# A nanobody against a haloacid dehalogenase-like hydrolase

The target, a haloacid dehalogenase-like hydrolase from Flavobacteriaceae: MKISFDFDSTLSEPEMQELALKFISKGVDVSVTTSRREKMQGLNFSNEDLFEVTDKLGINRDKVVFTNFNPKYQYLKDFDMHFDDDEVEINDINNFPIKCIGFFFEPKVNTNLEKQY

The starting nanobody: QVQLQESGGGLVQPGGSLRLSCAASGSIFRLYNLGWYRQDPGKGRELVALIKNNGVTIYAGSVKGRFTISRDNAKNTVYLEMSSLKPEDTAVYYCNALSFVSVLNIESFWGQGTQVTVSS

Structure prediction before any mutation:
Amino acid sequence: MKISFDFDSTLSEPEMQELALKFISKGVDVSVTTSRREKMQGLNFSNEDLFEVTDKLGINRDKVVFTNFNPKYQYLKDFDMHFDDDEVEINDINNFPIKCIGFFFEPKVNTNLEKQY
Amino acid sequence: QVQLQESGGGLVQPGGSLRLSCAASGSIFRLYNLGWYRQDPGKGRELVALIKNNGVTIYAGSVKGRFTISRDNAKNTVYLEMSSLKPEDTAVYYCNALSFVSVLNIESFWGQGTQVTVSS
């Protein structure tokens, strides 16, 4: 079984990291599929925050797929599941004739800042 | 929890037809993504057909045009209509349900399998 997580507002969140670890502990092949760019020529674009998480979870860096804002379903043909906070991406995945099933994750909106008030 | 029970397997001649059925226990069957997989001895299970909870169907290239997956949500049952059967379709066929109650509680359930044998 091969599964994929978006990073921003998905695997960046503790709940999704915990879920990913559960899959990894069961021997599931876990990847990241992100709209981010890997690098842009002439720009100092960093993915250190992403790689800190994938290294912590034991996800090999070659399992991180950068789509450069292309539709994700094009990269998910060999995957069984994908988790994402973007409803448009999830709808595309689920309506295309690929075996991948998209699961929508709604990230928490009110975090530490509002708790201070 | 979900229990899946396959039926309809058996011995059939090349060019013959079979209908596999998989009855599911559970209260939210309409939300299941349902599939048929098959397995040769000593190998992993391969996807034969998938029907998503929105009705989208996917077939392995080797069965496309010969097999049809369908679901009956009123009967909590998924079907595989197999036609133009070939010796290479001989396998144990497994029903799979991917249950989704929440993104944090996804469960995969398997039936016991049913043998399909295509032989003269």
């Amino acid at each position: 079984m091969k599964i994929s997580f978006d990073f921003d507002s998905t695997l960046s969140e503790p709940e999704m990291q915990e879920l990913a670890l559960k899959f990894i502990s069961k021997g599931v092949d876990v990847s990241v599929t992100t709209s981010r760019r890997e690098k842009m020529q002439g720009l100092n674009f960093s993915n250190e925050d992403l790689f800190e998480v994938t290294d912590k979870l034991g996800i090999n860096r070659d399992k991180v797929v950068f789509t450069n804002f292309n539709p994700k379903y094009q990269y998910l043909k060999d995957f069984d599941m994908h988790f994402d906070d973007d409803e448009v991406e999830i709808n595309d995945i689920n309506n295309f004739p690929i075996k991948c099933i998209g699961f929508f994750f709604e990230p928490k909106v009110n975090t530490n800042l509002e708790k201070q008030y | 929890q979900v229990q899946l029970q396959e039926s309809g397997g058996g011995l059939v001649q090349p060019g013959g037809s079979l209908r596999l059925s998989c009855a599911a226990s559970g209260s939210i069957f309409r939300l299941y993504n349902l599939g048929w997989y098959r397995q040769d001895p000593g190998k992993g299970r391969e996807l034969v057909a998938l029907i998503k909870n929105n009705g989208v169907t996917i077939y392995a290239g080797s069965v496309k045009g010969r097999f049809t997956i369908s679901r009956d949500n009123a009967k909590n049952t998924v079907y595989l209509e197999m036609s133009s059967l070939k010796p290479e379709d001989t396998a144990v066929y497994y029903c799979n349900a991917l249950s989704f109650v929440s993104v944090l509680n996804i469960e995969s359930f398997w039936g016991q399998g049913t043998q399909v044998t295509v032989s003269s």

The site centred on the target's strand residues M81, I101 and F103, beside a helix end and loop running from I93 to C100. The binder's CDR2 lay along that loop, and CDR3 covered the strands. Numbering is sequential along each chain, without an antibody scheme.

Nothing was assayed: all structures and effects on binding were predicted by a model. Each mutant was compared with the parent sequence, the best design up to that point.

## CDR2 along the target loop

The first mutant, I58V, shortened a side chain resting on target P97 and I98. It outperformed the starting design in silico and became the parent sequence. Valine kept both contacts, and binder I106 gained target M81. The extra methyl group was apparently unnecessary, though the contacts did not clearly explain the gain.

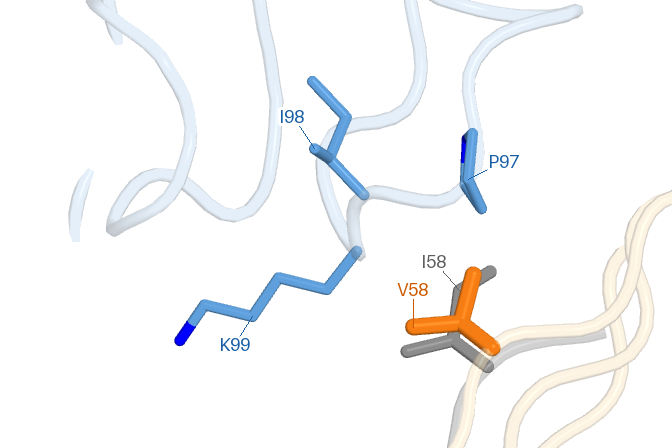
I58V beside target P97, I98 and K99, with the old side chain gray, the new one orange and target residues blue. In every panel, a dashed line is a polar contact in that particular model; only those that persist from model to model count as bonds in the text.

V56H replaced a valine lying against target N95. Predicted binding was reduced. Histidine hydrogen-bonded to the backbone of target N95 and F96, but binder K52 lost its own bond to F96. The ring may have competed with the lysine for the loop.

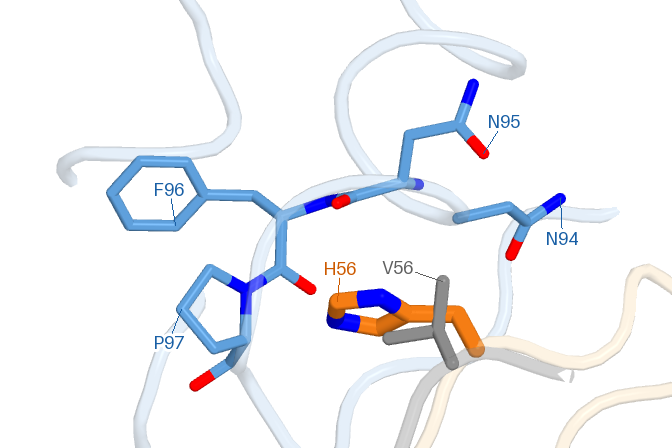
V56H with target N94, N95, F96 and P97.

## CDR1, CDR3 and the flanks of the site

The next mutant combined F29R, F100M and S108Q. Of the old residues, only F100 had a steady partner, target F103. The combination was expected to enhance affinity and was carried forward. In a shifted pose, R29 formed a salt bridge with target E114, Q108 hydrogen-bonded to target D80, and M100 had no stable contact. Binder Y32 settled onto target I101 and F103. Better polar pairing and repacking could both have contributed, but no replacement could be credited alone.

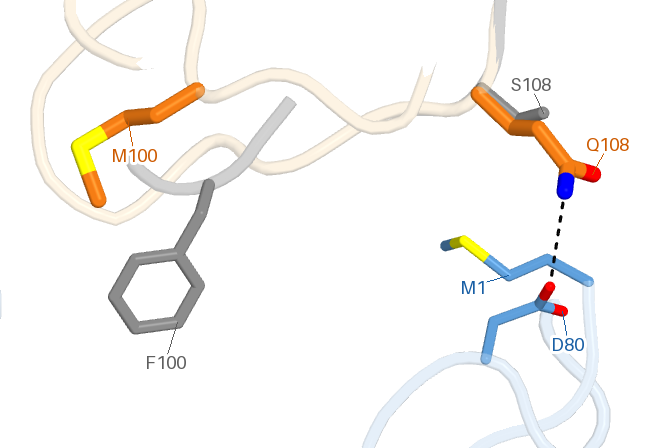
F100M and S108Q near target M1 and D80, with the old binder overlaid on the new pose.

V56I enlarged the valine touching target N95. Predicted binding was essentially unchanged, so valine stayed. Isoleucine also reached target P97, but extra nonpolar contact at this edge seemed to be worth little.

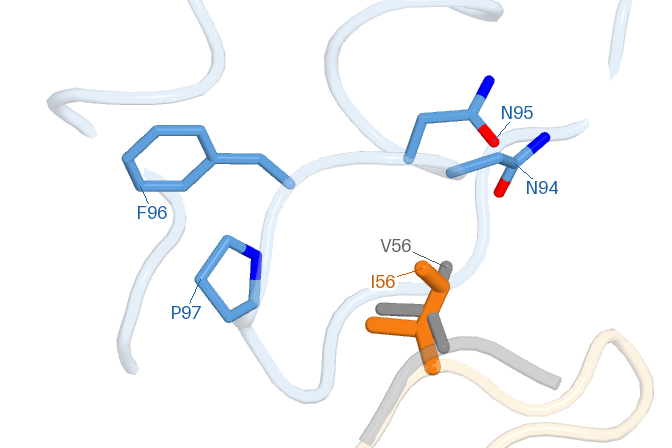
V56I with target N94, N95, F96 and P97.

V56I was then joined by R29F and Y32F. In the parent sequence, R29 paired with target E114, Y32 lay against target I101, F103 and Y117, and V56 touched target N95. This mutant underperformed in silico. The pose moved, I56 again reached target P97, and neither phenylalanine found a lasting partner. Since V56I alone had been neutral, the CDR1 replacements were the likelier cause.

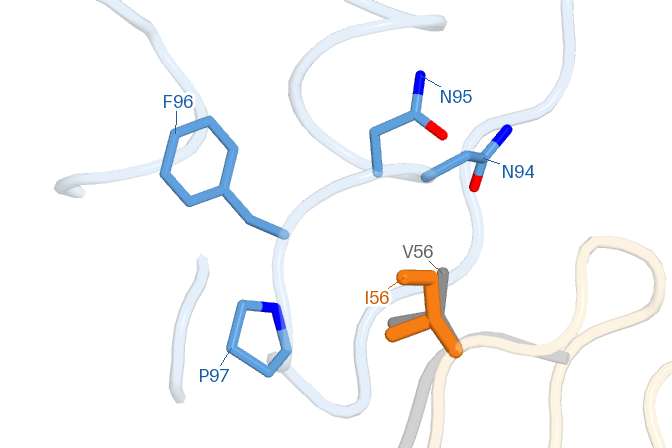
V56I, from the triple mutant, near target N94, N95, F96 and P97.

## Over the strands and into the loop

Y32V removed the ring that spanned target I101, F103 and Y117, and was expected to hurt binding. Valine touched only I101, presumably being too short to reach the others.

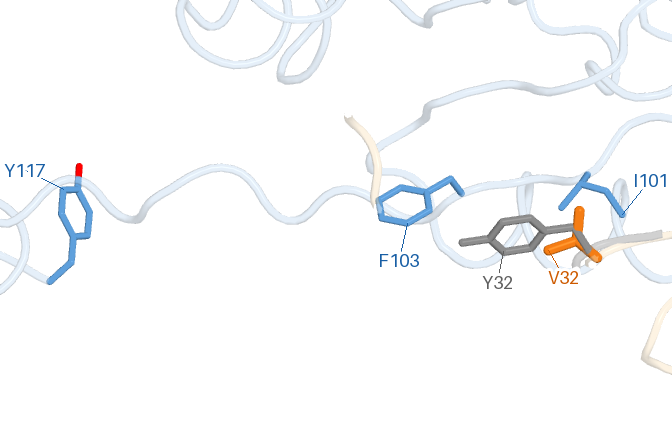
Y32V with target I101, F103 and Y117.

Y32L, L98W and E107W came together, replacing that same tyrosine, a leucine seated on target M81 and I101, and a glutamate that only grazed target K26. Predicted binding fell sharply. L32 retained just I101, W98 lay against target M1, D80 and M81, and W107 made no steady contact. Lost reach at position 32 and excess bulk at 98 were both plausible causes.

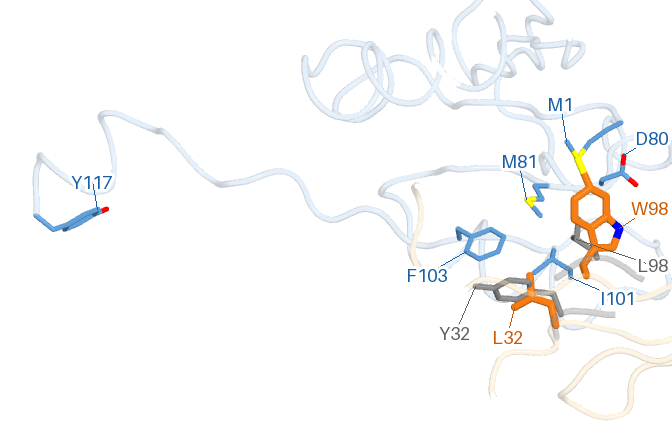
Y32L and L98W among target M1, D80, M81, I101, F103 and Y117.

K52N replaced a lysine that hydrogen-bonded to the backbone of target I93, N94, F96, I98 and C100 while lying along K99 and I101. It was expected to reduce affinity greatly, and no reliable pose emerged. Backbone carbonyls at a helix end and turn can cradle a lysine's ammonium group; short, neutral asparagine probably lacked both the reach and the charge.

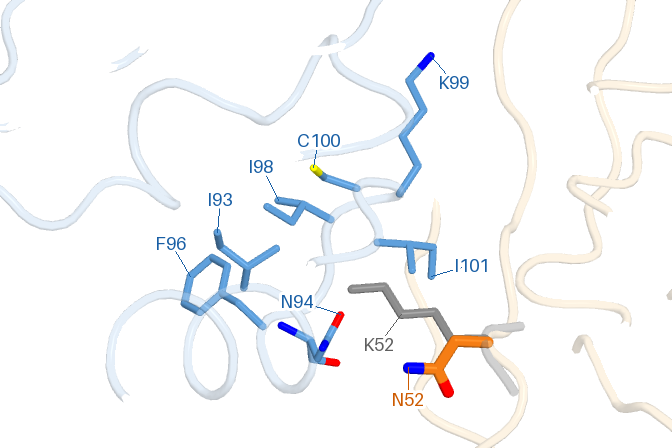
K52N, overlaid on the earlier pose, with target I93, N94, F96 and I98 to I101.

In I106S, the outgoing isoleucine had covered target M81 and F103. The mutant underperformed by a wide margin in silico. The pose shifted and serine held no consistent contact, suggesting that this greasy patch needed a sizeable nonpolar partner.

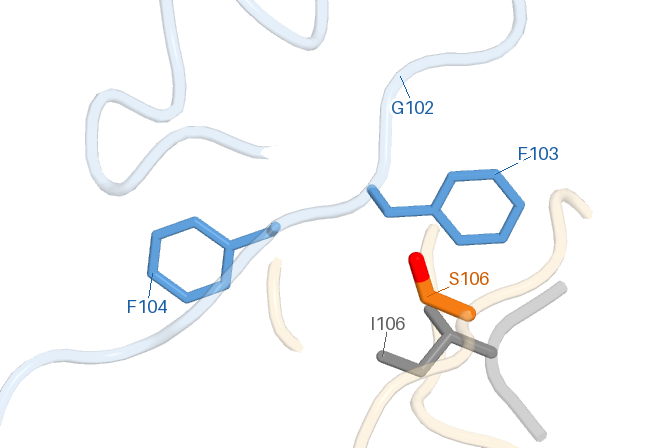
I106S near target G102, F103 and F104, with the old binder overlaid on the new pose.

## The rim and the centre

R29T replaced the arginine paired with target E114. Predicted binding stayed about the same, and arginine was retained. Threonine had no steady partner, so the salt bridge appeared dispensable, as solvent-exposed ion pairs often are.

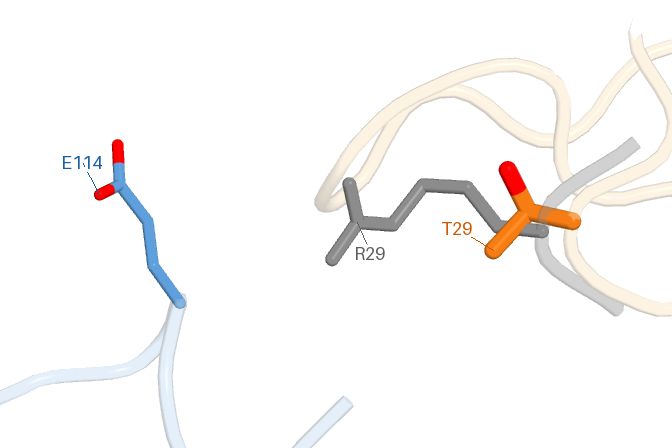
R29T and target E114.

Another mutant carried R29S, Y32K and L98A. The old residues had engaged, respectively, target E114, the I101/F103/Y117 patch, and M81 with I101. The set was expected to hurt binding severely, and it could not be placed with confidence. Given the tolerance of R29T, a charge at 32 or a cavity at 98 seemed more likely to blame.

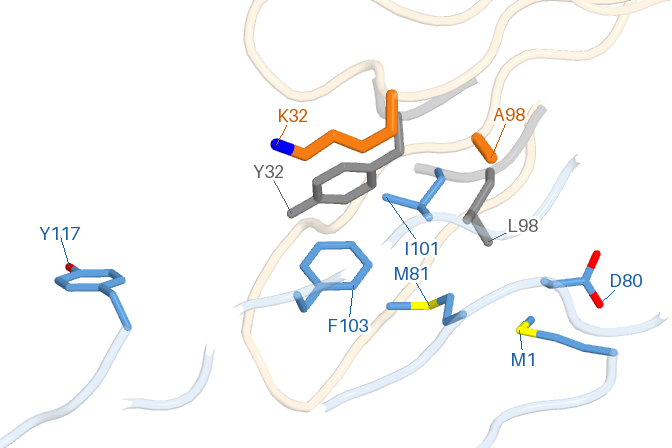
Y32K and L98A with target M1, D80, M81, I101, F103 and Y117.

L98W, now alone, replaced the leucine on target M81 and I101. Predicted binding was greatly reduced. Tryptophan kept both partners and added target M1 and D80, but binder K52 lost its packing against target K99 and I101. The large ring may have disturbed the surrounding fit, so a wider footprint brought no benefit.

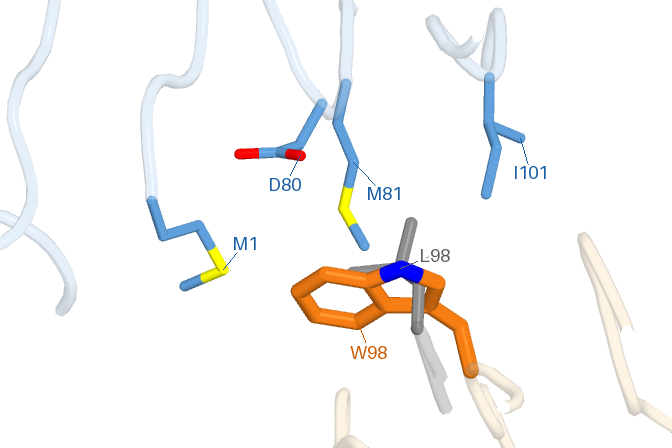
L98W with target M1, D80, M81 and I101.

S99A changed a CDR3 serine with no regular target contact. It was expected to help binding and entered the parent sequence. Alanine made no steady contact either, but binder Y32 gained a hydrogen bond to the backbone of target Y117. The effect was probably indirect, perhaps through the way CDR3 sat against CDR1.

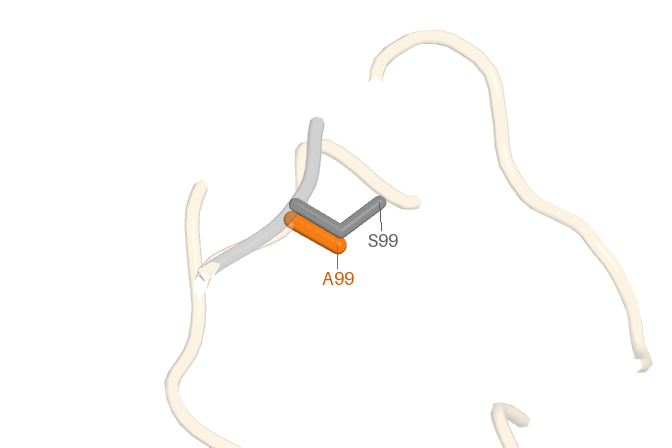
S99A, with no target residue close enough to be drawn.

## The loop backbone and the aromatic patch

K52R, V56I and L98D together replaced the lysine bound to the target's loop backbone, the valine on target N95, and the leucine on target M81 and I101. Predicted binding dropped steeply, with no dependable pose. Arginine's broad head may not have fitted the lysine's niche, and aspartate would have put charge against nonpolar residues; the two effects could not be separated.

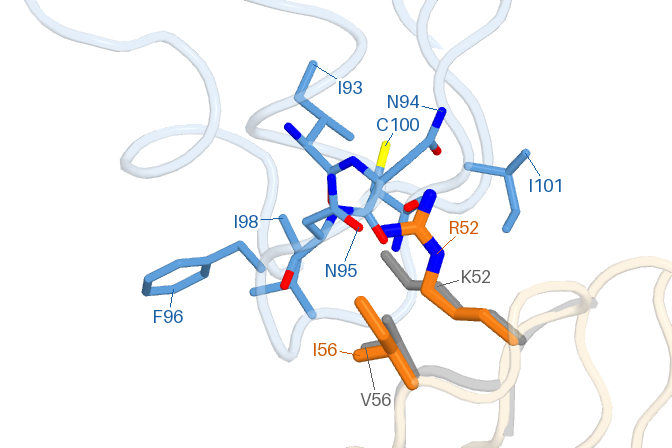
K52R and V56I, overlaid on the earlier pose, with target I93 to F96, I98, C100 and I101.

Y32I replaced the tyrosine, which by now packed against target I101 and F103 and bonded to the Y117 backbone. It was expected to reduce affinity. Like valine, isoleucine held only I101, suggesting that hydrophobicity could not substitute for reach.

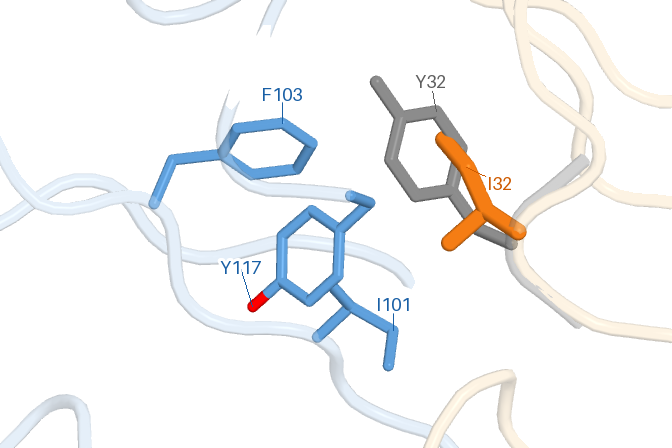
Y32I with target I101, F103 and Y117.

K52S, L98F and Q108Y were combined, at positions that had held the target's loop backbone, its M81 and I101, and its D80, respectively. The mutant heavily underperformed in silico and gave no trustworthy pose. Losing the lysine might have sufficed, as with K52N, although the new rings could also have interfered.

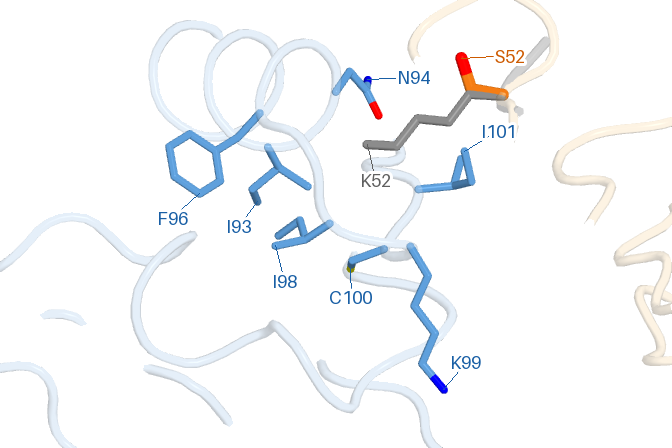
K52S, overlaid on the earlier pose, with target I93, N94, F96 and I98 to I101.

Y32H put a smaller ring in place of the tyrosine on target I101, F103 and Y117. Predicted binding was reduced. Histidine preserved the packing on I101 and F103 but missed Y117, as every substitute here with a modelled pose had done. Tyrosine's length and hydroxyl therefore seemed to matter beyond aromaticity.

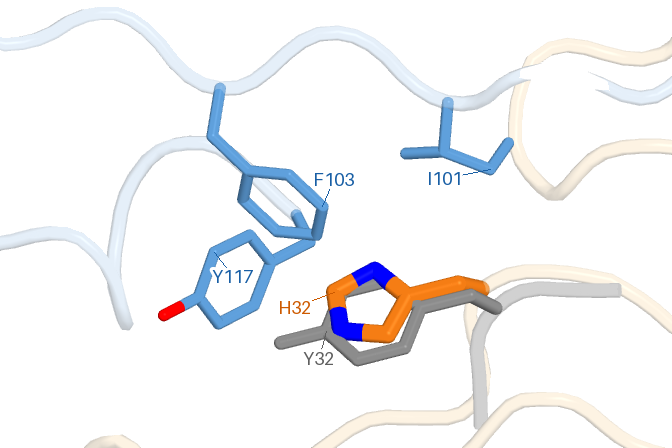
Y32H with target I101, F103 and Y117.

## What the target favored

The best design carried F29R, I58V, S99A, F100M and S108Q. It far outperformed the starting nanobody in silico, with a confidently modelled interface.

Its sequence: QVQLQESGGGLVQPGGSLRLSCAASGSIRRLYNLGWYRQDPGKGRELVALIKNNGVTVYAGSVKGRFTISRDNAKNTVYLEMSSLKPEDTAVYYCNALAMVSVLNIEQFWGQGTQVTVSS

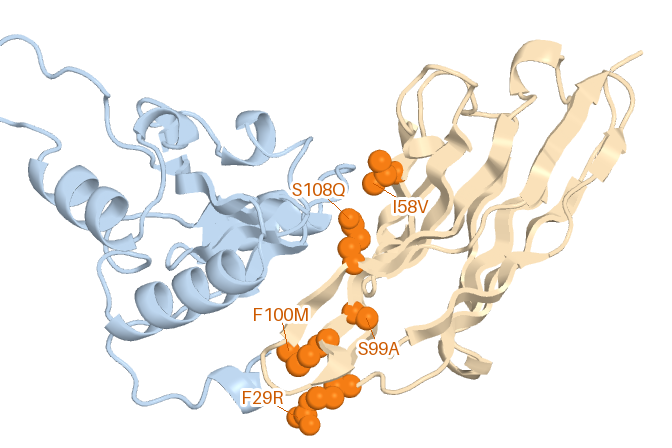
The final complex, with the target pale blue, the binder pale orange and side chains that differ from the start as orange spheres.

The predictions favored lysine at binder position 52, reaching the backbone of the target's I93–C100 segment, and medium-sized aliphatic residues over the strands: L98 on target M81 and I101, and I106 on target M81 and F103. They also favored tyrosine at 32, linking target I101 and F103 to Y117.

Around this core, the modelled preferences were valine at 58, valine or isoleucine at 56, and alanine at 99. Binder Q108 suited target D80, though it was never tested alone, while position 29 accepted threonine as well as arginine. The predictions argued against replacing K52 or Y32, and against tryptophan at 98, serine at 106 and histidine at 56.